Researcher: The target is a DNA methylase from Pseudomonadaceae, and the sequence may be only one domain of it.
Target sequence: MNKSISASDLGIHLKDADEGGLFKWFIASFLMGKRIQAEIAAQAYRVIVEKHGRDTPRKLGGCTHRQLVAMLGEAHYVRYDETTATRLLNLCKKLSDEYAGKIGQIQAASADRQTFEKRLLEFDGVGPKTLEIFMRDAAAVLY
Starting binder, the first reference: QSEEDRIYERIRPVDVAFEERAEAQDEEAERLGLGDGSPGVLSDEQFQAQAMAILAERFSPEEIAIYLAQKGIEV

Predicted structure:
């Protein structure tokens, strides 16, 4: 089994379904859901969220595409950097437009876990790998 | 930068088109359980080499260097 990076490895606090933590873990899970080394994805998370302070859908979604590509390049996340930047912006926009910027609102709109997971898969670039990573740590605090 | 911005916007669509094709191949490989080193799965070096070859068909080395620098990639 490949070593996995957990929410706690990134300093992300999910206790009591903390919305800030859920968003950060969703971003981290999205970055780790590509064919890329987990440590490079973790560094991209730290650069975007910690170094540049883009830790909410409004702040991250407020970046230009070029700003995000530059942050990904800073982290050496350069395979698929252009498309990843587009999808991060789309993710933030959909979350803001449809769910008031909150992962918890996706759950509130979902009758059960299966429906919640289907809604997550509707985000551009969120596939089974991202979902598996996200739910690994988030399921315990959401369900 | 007007000129550097123009170069960026000329090159980016070609780069993105390659990224989209390569990502589709990666998604198929993931579905089939193929890892790095498997036939048809690009290493990072092979990905970079193919990307550069496609860009070099249309753009000068100087233009490509400007593009990469704007992405935060050391040249």
């Amino acid at each position: 089994m490949n070593k996995s990076i957990s929410a706690s490895d990134l300093g992300i606090h999910l206790k009591d379904a903390d919305e800030g933590g859920l968003f950060k873990w969703f971003i981290a899970s999205f970055l780790m859901g590509k064919r890329i080394q987990a440590e490079i994805a973790a560094q991209a998370y730290r650069v975007i969220v910690e170094k540049h302070g883009r830790d909410t859908p409004r702040k991250l979604g407020g970046c230009t595409h070029r700003q995000l590509v530059a942050m990904l390049g800073e982290a050496h996340y350069v395979r698929y950097d252009e498309t990843t930047a587009t999808r991060l912006l789309n993710l933030c926009k959909k979350l803001s437009d449809e769910y008031a910027g909150k992962i918890g609102q996706i759950q509130a709109a979902s009758a059960d876990r299966q429906t919640f997971e289907k809604r997550l898969l509707e985000f551009d670039g969120v596939g089974p790998k991202t979902l598996e990573i996200f739910m690994r740590d988030a399921a315990a605090v959401l369900y | 930068q007007s000129e550097e911005d123009r170069i960026y916007e000329r090159i980016r669509p070609v780069d993105v088109a390659f990224e989209e094709r390569a990502e589709a191949q990666d998604e198929e490989a993931e579905r089939l359980g193929l890892g790095d080193g498997s036939p048809g799965v690009l290493s990072d070096e092979q990905f970079q080499a193919q990307a550069m070859a496609i860009l070099a068909e249309r753009f000068s080395p100087e233009e490509i260097a400007i593009y990469l620098a704007q992405k935060g990639i050391e040249v």
Structures and binding changes alike come from a computational model scoring predicted interfaces; none of them is measured. Take the end of helix 1 first. Is aspartate in place of Glu30 predicted to weaken binding?

Modeller: No, predicted binding looks about the same, so the reference stays as it is. In the reference, the binder's Glu30 sits near the target's Arg35 and Lys129 without holding either firmly. Asp30 forms a salt bridge with Arg35. Elsewhere, the binder's Arg12 gains contact with the target's His65 and a salt bridge with Glu82. The new bridge may add little because the binder's Asp26 and Asp36 already pair with Arg35.

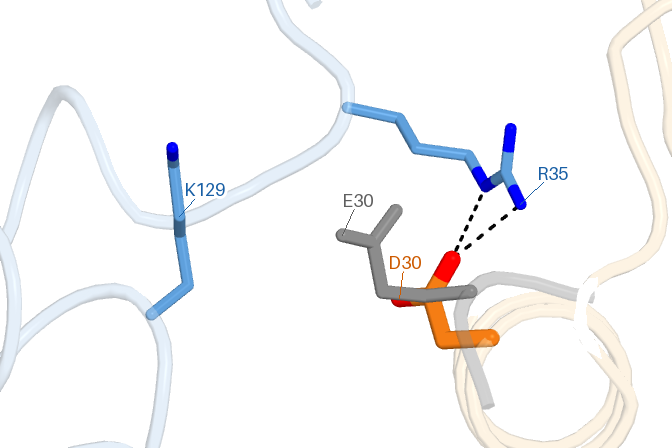
Aspartate in place of Glu30, with the old side chain in gray, the new one in orange and the target's Arg35 and Lys129 in blue. Only one of the repeated predictions is pictured each time, with dashes for its possible hydrogen bonds; the text follows the consensus of the predictions, so the two can differ.

Researcher: Now helix 2. Does asparagine in place of Asp44 disrupt the binder's predicted association with the target?

Modeller: No, the predicted association is essentially unaffected, and the reference is unchanged. Asp44 makes a salt bridge with the target's Arg79. Asn44 has nearly the same size but no charge, and it keeps hold of Arg79 through a hydrogen bond. The loss of charge is probably cushioned by the binder's Asp26, which also pairs with Arg79.

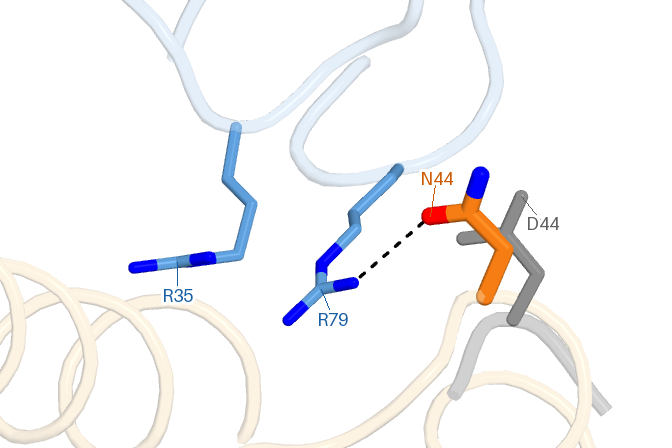
Asparagine in place of Asp44, with the target's Arg35 and Arg79.

Researcher: In helix 3, tag the mutant with phenylalanine in place of Lys71: predicted better, worse or tie?

Modeller: Worse, and by a large margin in the predictions, so the reference stays. Lys71 lies against the target's Val69 and Glu82 and forms salt bridges with Asp81 and Glu82. With Phe71 the model no longer settles on a trustworthy arrangement of the two chains, so there are no new contacts to interpret. A likely reason is that phenylalanine cannot supply the positive charge that answers two acidic residues.

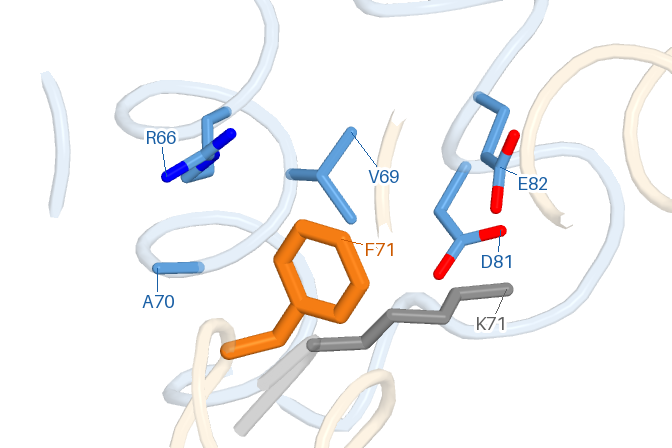
Phenylalanine in place of Lys71, with the target's Arg66, Val69, Ala70, Asp81 and Glu82.

Researcher: Back in helix 1, is tyrosine in place of Asp26 predicted to weaken binding?

Modeller: No, it comes out about level with the reference, which is kept. That is surprising on paper. Asp26 has salt bridges with the target's Arg35 and Arg79 and a hydrogen bond to Tyr80. Tyr26 keeps only its contact along Arg35, and the binder's Ala22 and Val41 lose their contacts with Tyr80 and Arg35. Perhaps Asp36 and Asp44, which still pair with the two arginines, make up for some of this, but the contacts don't fully explain the result.

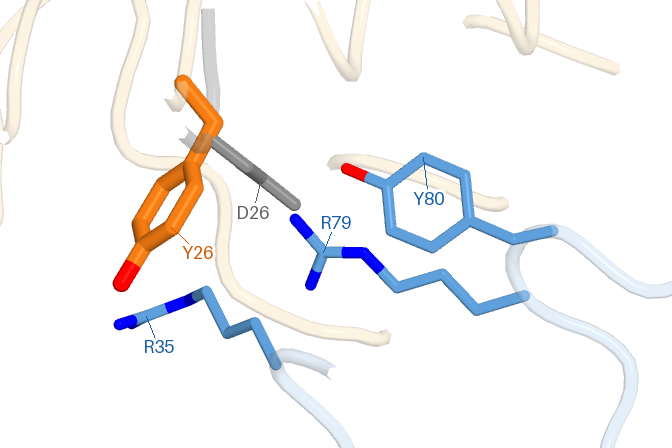
Tyrosine in place of Asp26, with the target's Arg35, Arg79 and Tyr80.

Researcher: Also in helix 1, does isoleucine in place of Ala29 disrupt the predicted association?

Modeller: No, association is predicted to be unaffected, and the reference stands. Ala29 is at the margin of the interface, with only a glancing approach to the target's Arg35. Ile29 is bulkier and more greasy, yet its approach is just as slight. Extra hydrophobic surface probably brings little where there is almost nothing for it to rest against.

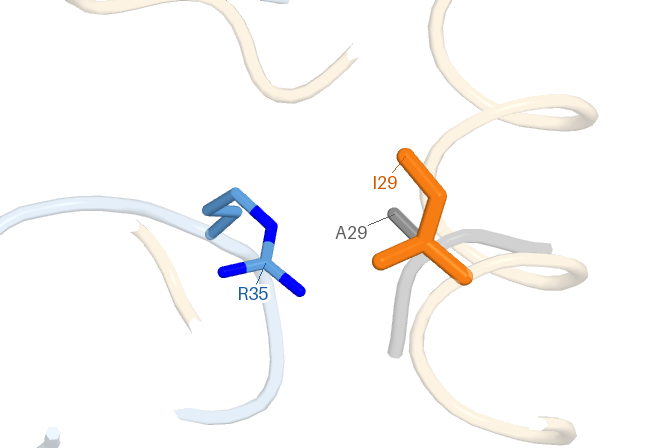
Isoleucine in place of Ala29, with the target's Arg35.

Researcher: Returning to helix 3, tag the mutant with glutamine in place of Lys71: predicted better, worse or tie?

Modeller: Worse, again by a large margin in the predictions. The reference keeps Lys71, with its salt bridges to the target's Asp81 and Glu82. As with phenylalanine, the model gives no dependable placement for the glutamine mutant, so its contacts can't be read. Glutamine is polar and fairly long, but it is neutral. That two such different neutral side chains both fail suggests that the positive charge is what matters here.

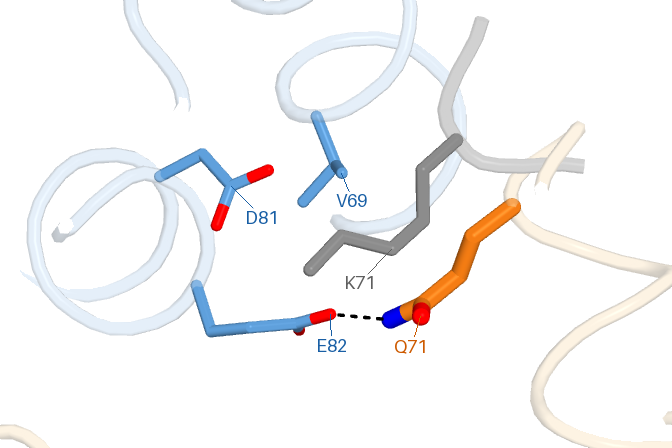
Glutamine in place of Lys71, with the target's Val69, Asp81 and Glu82.

Researcher: In helix 1, is histidine in place of Asp15 predicted to weaken binding?

Modeller: No, it is predicted to strengthen it, and by a large margin. This mutant becomes the new reference, so His15 is carried forward. Asp15 places a negative charge close to the target's Asp81 and Glu82, which are negative too. His15 stays nearby and makes little direct contact. Elsewhere, the binder's Glu27 gains a salt bridge with the target's Lys34, while Lys71 loses some contact with Glu82. The gain most likely comes from removing a repulsion, more than from any new bond made by histidine.

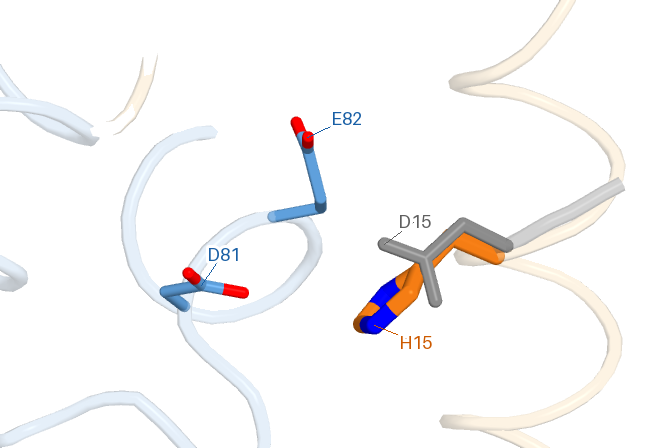
Histidine in place of Asp15, with the target's Asp81 and Glu82.

Researcher: Against that new reference, does isoleucine in place of Glu19, in helix 1, disrupt the predicted association?

Modeller: Yes, the association is predicted to be weaker, so Glu19 stays. Glu19 lies against the target's Tyr80, Glu82 and Thr83. Its side chain hydrogen-bonds to the backbone of Glu82 and Thr83 and to Thr83's side chain, although its charge is also close to Asp81. Ile19 keeps the contact surface but loses every one of those hydrogen bonds. The surroundings shift as well: Ala22 loses a backbone hydrogen bond to Tyr80, Asp26 its salt bridge with Arg35, and Phe47 its contact with Tyr80. Binder residues Glu23, Glu30 and Gln70 pick up new polar contacts, which apparently don't compensate. The contacts don't show which loss matters most.

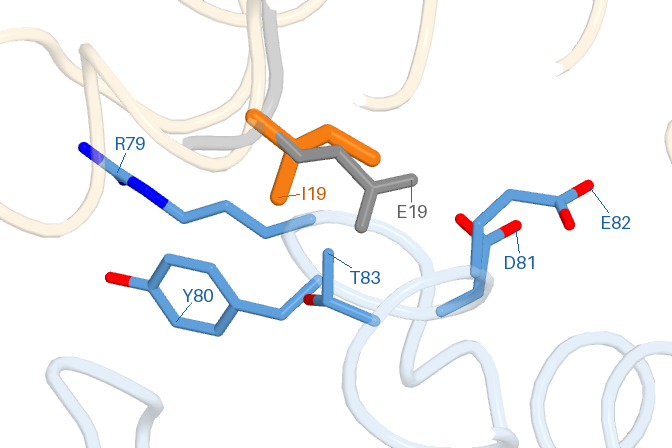
Isoleucine in place of Glu19, with the target's Arg79, Tyr80, Asp81, Glu82 and Thr83.

Researcher: With His15 now in the reference, tag the mutant with aspartate in place of Glu30: predicted better, worse or tie?

Modeller: Tie, as far as the predictions can tell, and the reference is unchanged. Asp30 again forms a salt bridge with the target's Arg35, which Glu30 only approaches. This time the binder's Asp26 gives up its own bridge to Arg35, and Glu27 loses its bridge to Lys34. It looks like an exchange of one acidic partner for another, with no net gain.

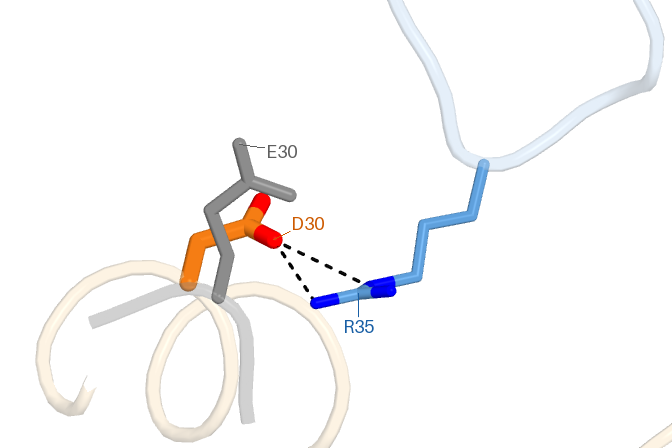
Aspartate in place of Glu30 in the His15 background, with the target's Arg35.

Researcher: In helix 3, is methionine in place of Gln70 predicted to weaken binding?

Modeller: No, it is predicted to strengthen it. The mutant becomes the reference, which now carries His15 and Met70. The contacts don't explain the improvement. Gln70 only skirts the target's Arg66 and Ala70, and Met70 does the same. Meanwhile the binder's Glu23 and Glu27 lose contacts with Lys34. Methionine is less polar than glutamine and may be more at ease in this spot, but that is only a guess.

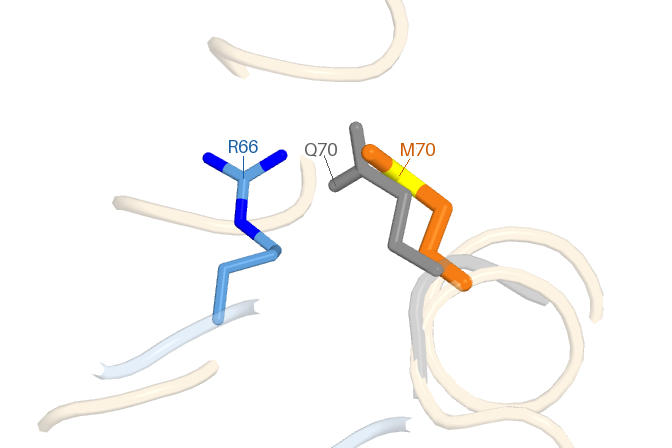
Methionine in place of Gln70, with the target's Arg66.

Researcher: Near the start of helix 1, does glutamate in place of Asp5 disrupt the predicted association?

Modeller: Yes, the association is predicted to be weaker, so the reference keeps Asp5. The contacts themselves give no clear reason: Asp5 forms a salt bridge with the target's Arg66, and so does Glu5. The charge is the same and only the length differs, so the shorter side chain may simply fit better here.

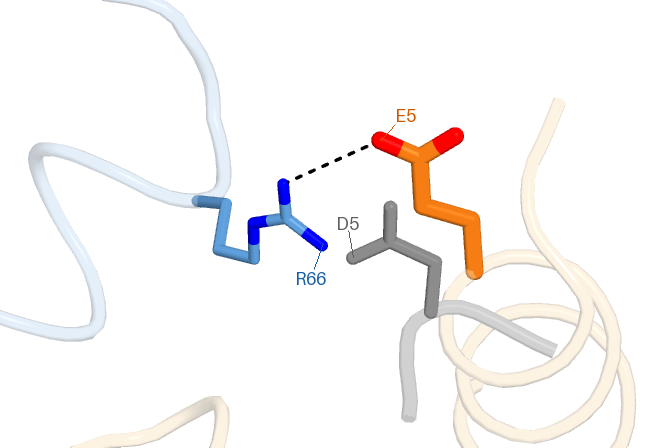
Glutamate in place of Asp5, with the target's Arg66.

Researcher: Glu19 once more, this time with methionine in its place. Tag that mutant: predicted better, worse or tie?

Modeller: Tie, in the predictions, so the reference keeps Glu19. Met19 still lies against the target's Tyr80, Glu82 and Thr83, but like isoleucine it gives up all of glutamate's hydrogen bonds. Losing those bonds therefore can't be the whole reason isoleucine did worse. Here the binder's Glu23 gains a hydrogen bond to Thr83 and Lys71 gains contact with Glu82, and the wider losses seen with isoleucine don't appear. Methionine's flexible, unbranched chain may be easier to accommodate, though the two mutants were compared with different references.

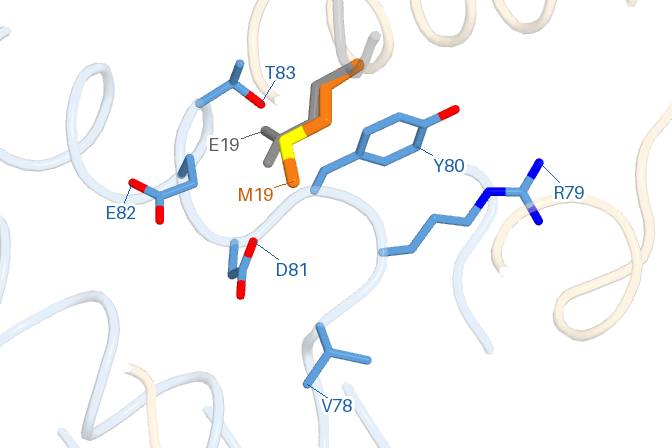
Methionine in place of Glu19, with the target's Val78, Arg79, Tyr80, Asp81, Glu82 and Thr83.

Researcher: Another methionine in helix 1: is methionine in place of Arg12 predicted to weaken binding?

Modeller: No, predicted binding is stronger, and the mutant becomes the reference, now with Met12, His15 and Met70. Arg12 rests against the target's Glu82 without a salt bridge in the reference, and Met12 rests against the same residue. The listed contacts are thus identical and don't explain the gain. One possibility is that arginine's charge was earning little here, so a neutral, flexible side chain serves better.

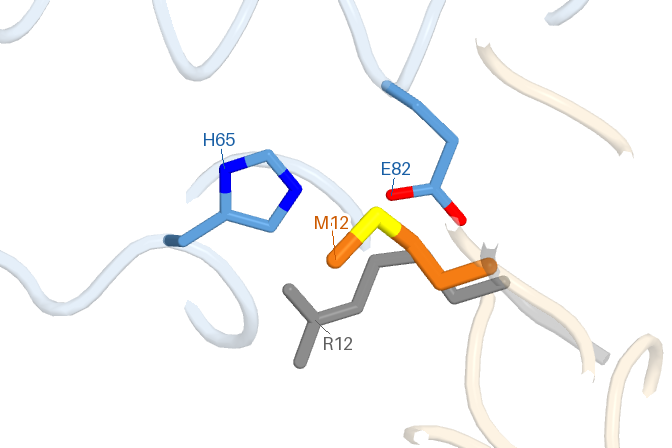
Methionine in place of Arg12, with the target's His65 and Glu82.

Researcher: In helix 2, does aspartate in place of Phe47 disrupt the predicted association?

Modeller: Yes, severely, according to the predictions, and the reference keeps Phe47. Phe47 covers the target's Arg79 and Tyr80. Asp47 stays against Arg79 and even adds a salt bridge to it, but the contact with Tyr80 is gone, and the binder's Leu42 loses its backbone hydrogen bond to Arg79. Arg79 already has acidic partners in Asp26 and Asp44, so another charge probably can't repay the loss of a large aromatic surface.

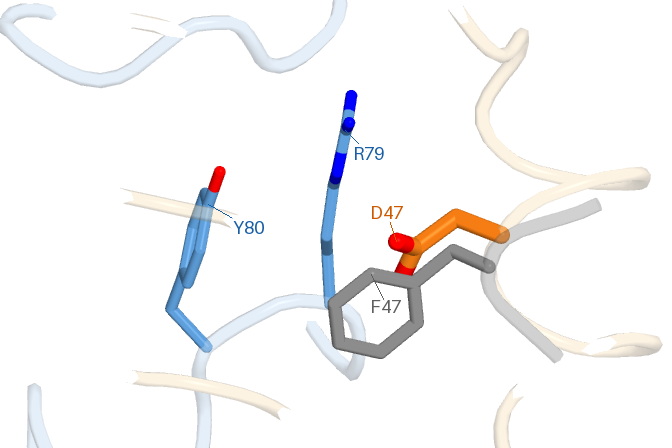
Aspartate in place of Phe47, with the target's Arg79 and Tyr80.

Researcher: In helix 1, tag the mutant with serine in place of Ala22: predicted better, worse or tie?

Modeller: Tie, by prediction, and the reference is unchanged. Ala22 sits against the target's Tyr80. Ser22 keeps that contact and adds a hydrogen bond to Tyr80. The two side chains are close in size, and the extra bond may be offset by the cost of taking a polar group away from water.

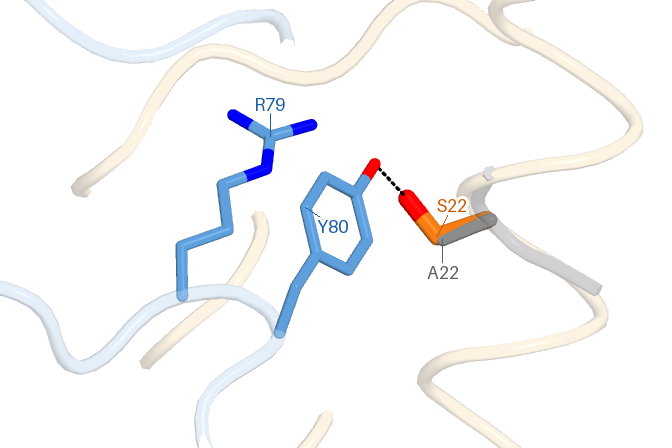
Serine in place of Ala22, with the target's Arg79 and Tyr80.

Researcher: In helix 3, is arginine in place of Tyr67 predicted to weaken binding?

Modeller: Yes, by a large margin, so the reference keeps Tyr67. Tyr67 hydrogen-bonds to the target's Glu82. Arg67 replaces that with a salt bridge to the same residue, which looks like an upgrade in isolation. But the neighbours rearrange: the binder's Tyr8 leaves Glu82 for His65 and the backbone of Arg66, His15 moves against Glu82, Met12 loses its contact there, and Asp26 loses contact with Arg35. The likely lesson is that the tyrosine's aromatic bulk helps keep this region in order, which a charge alone doesn't do.

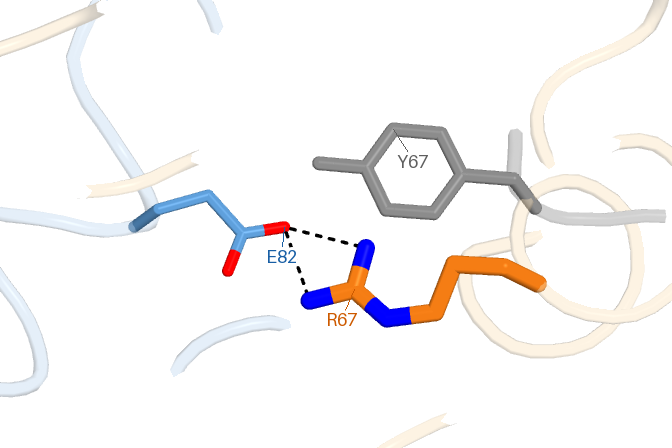
Arginine in place of Tyr67, with the target's Glu82.

Researcher: In helix 1, does aspartate in place of Glu9 disrupt the predicted association?

Modeller: No, it is predicted to be unaffected, and the reference stands. Neither Glu9 nor Asp9 has a lasting contact with the target. The mutation shortens the side chain and preserves its charge, so a neutral result is what one would expect away from the contact surface.

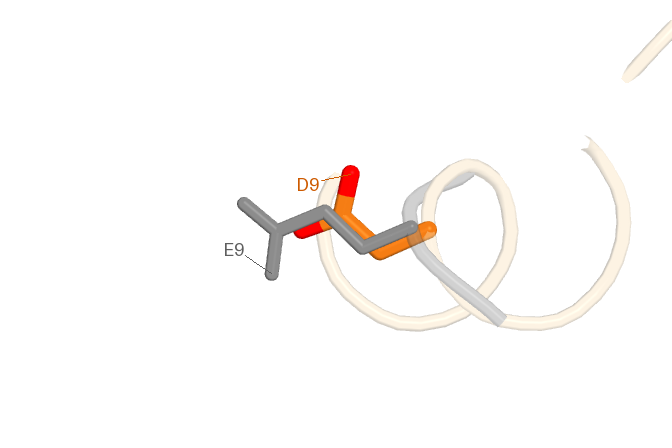
Aspartate in place of Glu9, with no target residue close enough to be drawn.

Researcher: Lys71 again, now with glycine in its place. Tag the mutant: predicted better, worse or tie?

Modeller: Worse, by a large margin in the predictions, so Lys71 stays. In the current reference it touches the target's Val69 and bridges to Asp81 and Glu82. Gly71 has no side chain to do either, and offers only a backbone-to-backbone hydrogen bond with Ala70. Around it, the binder's Tyr8 switches from Glu82 to His65, His15 moves against Glu82, Met12 loses its contact with Glu82, and Ile73 loses its contact with Val78. Like phenylalanine and glutamine, glycine lacks the positive charge, which remains the simplest shared explanation.

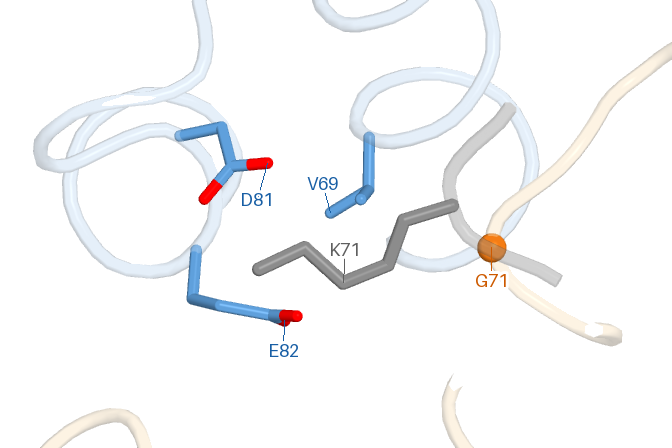
Glycine in place of Lys71, with the target's Val69, Asp81 and Glu82.

Researcher: With Met12, His15 and Met70 all in the reference, is aspartate in place of Glu30 predicted to weaken binding?

Modeller: No, predicted binding again looks about the same, and the reference keeps Glu30. Asp30 makes its salt bridge with the target's Arg35, as it does in both earlier backgrounds. Since the bridge appears each time without a predicted benefit, Arg35 is probably already well supplied with acidic partners.

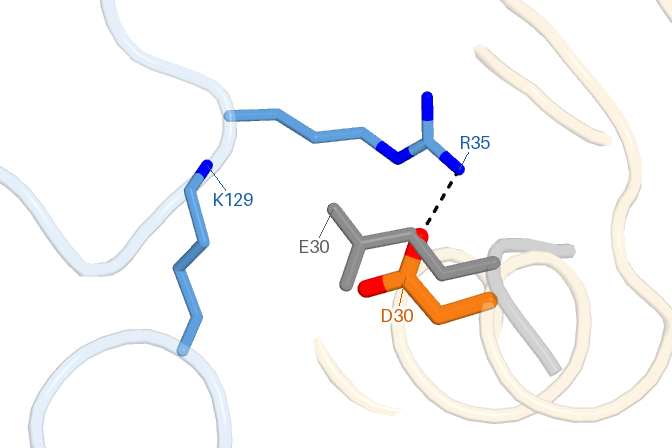
Aspartate in place of Glu30 in the Met12, His15 and Met70 background, with the target's Arg35 and Lys129.

Researcher: Which design is the overall best, then?

Modeller: The current reference: the starting binder with methionine in place of Arg12, histidine in place of Asp15 and methionine in place of Gln70. It is predicted to bind far better than the start, though whether it really binds is unknown.
Best design: QSEEDRIYERIMPVHVAFEERAEAQDEEAERLGLGDGSPGVLSDEQFQAQAMAILAERFSPEEIAIYLAMKGIEV

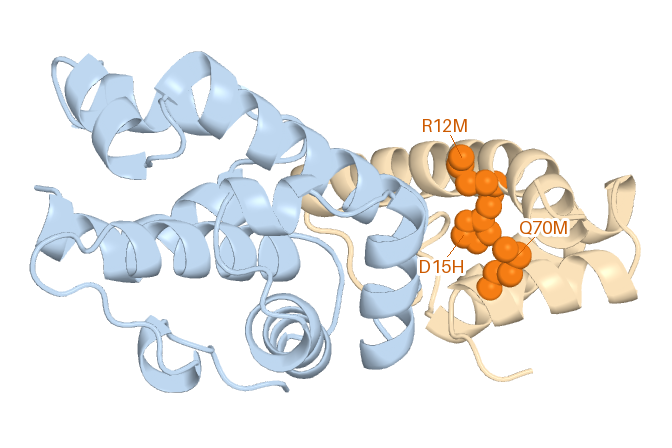
The whole predicted complex, with the target in pale blue, the binder in pale orange, and the side chains at 12, 15 and 70 as orange spheres.

Researcher: What does this target want from a binder?

Modeller: The predictions favor matching charge to two different patches. Around the target's Asp81 and Glu82, they favor a positive charge at position 71, where lysine outdoes all three neutral replacements by a wide margin. They disfavor a negative charge at position 15, where histidine is far better than aspartate.

Around the target's Lys34, Arg35, Arg79 and Arg87, the binder supplies acids: Glu23, Asp26, Asp36 and Asp44. This patch seems to have some redundancy, since changing Asp26 or Asp44 alone costs little, and an added bridge from position 30 brings nothing. Glu23 and Asp36 are untested. At Arg66, aspartate is favored over glutamate at position 5.

Aromatic side chains matter as well. Phenylalanine at 47, over Arg79 and Tyr80, and tyrosine at 67, beside Glu82, are both far better than the charged replacements tried. Methionine is favored at 12 and 70, for reasons the contacts leave open. At 19, glutamate and methionine look equivalent, while isoleucine is worse. Positions 9, 22 and 29 tolerate the changes tried.

What to avoid is acid near Asp81 and Glu82, loss of the lysine at 71, and trading an aromatic side chain for a salt bridge. In these predictions, a new bond on its own is weak evidence of a better binder.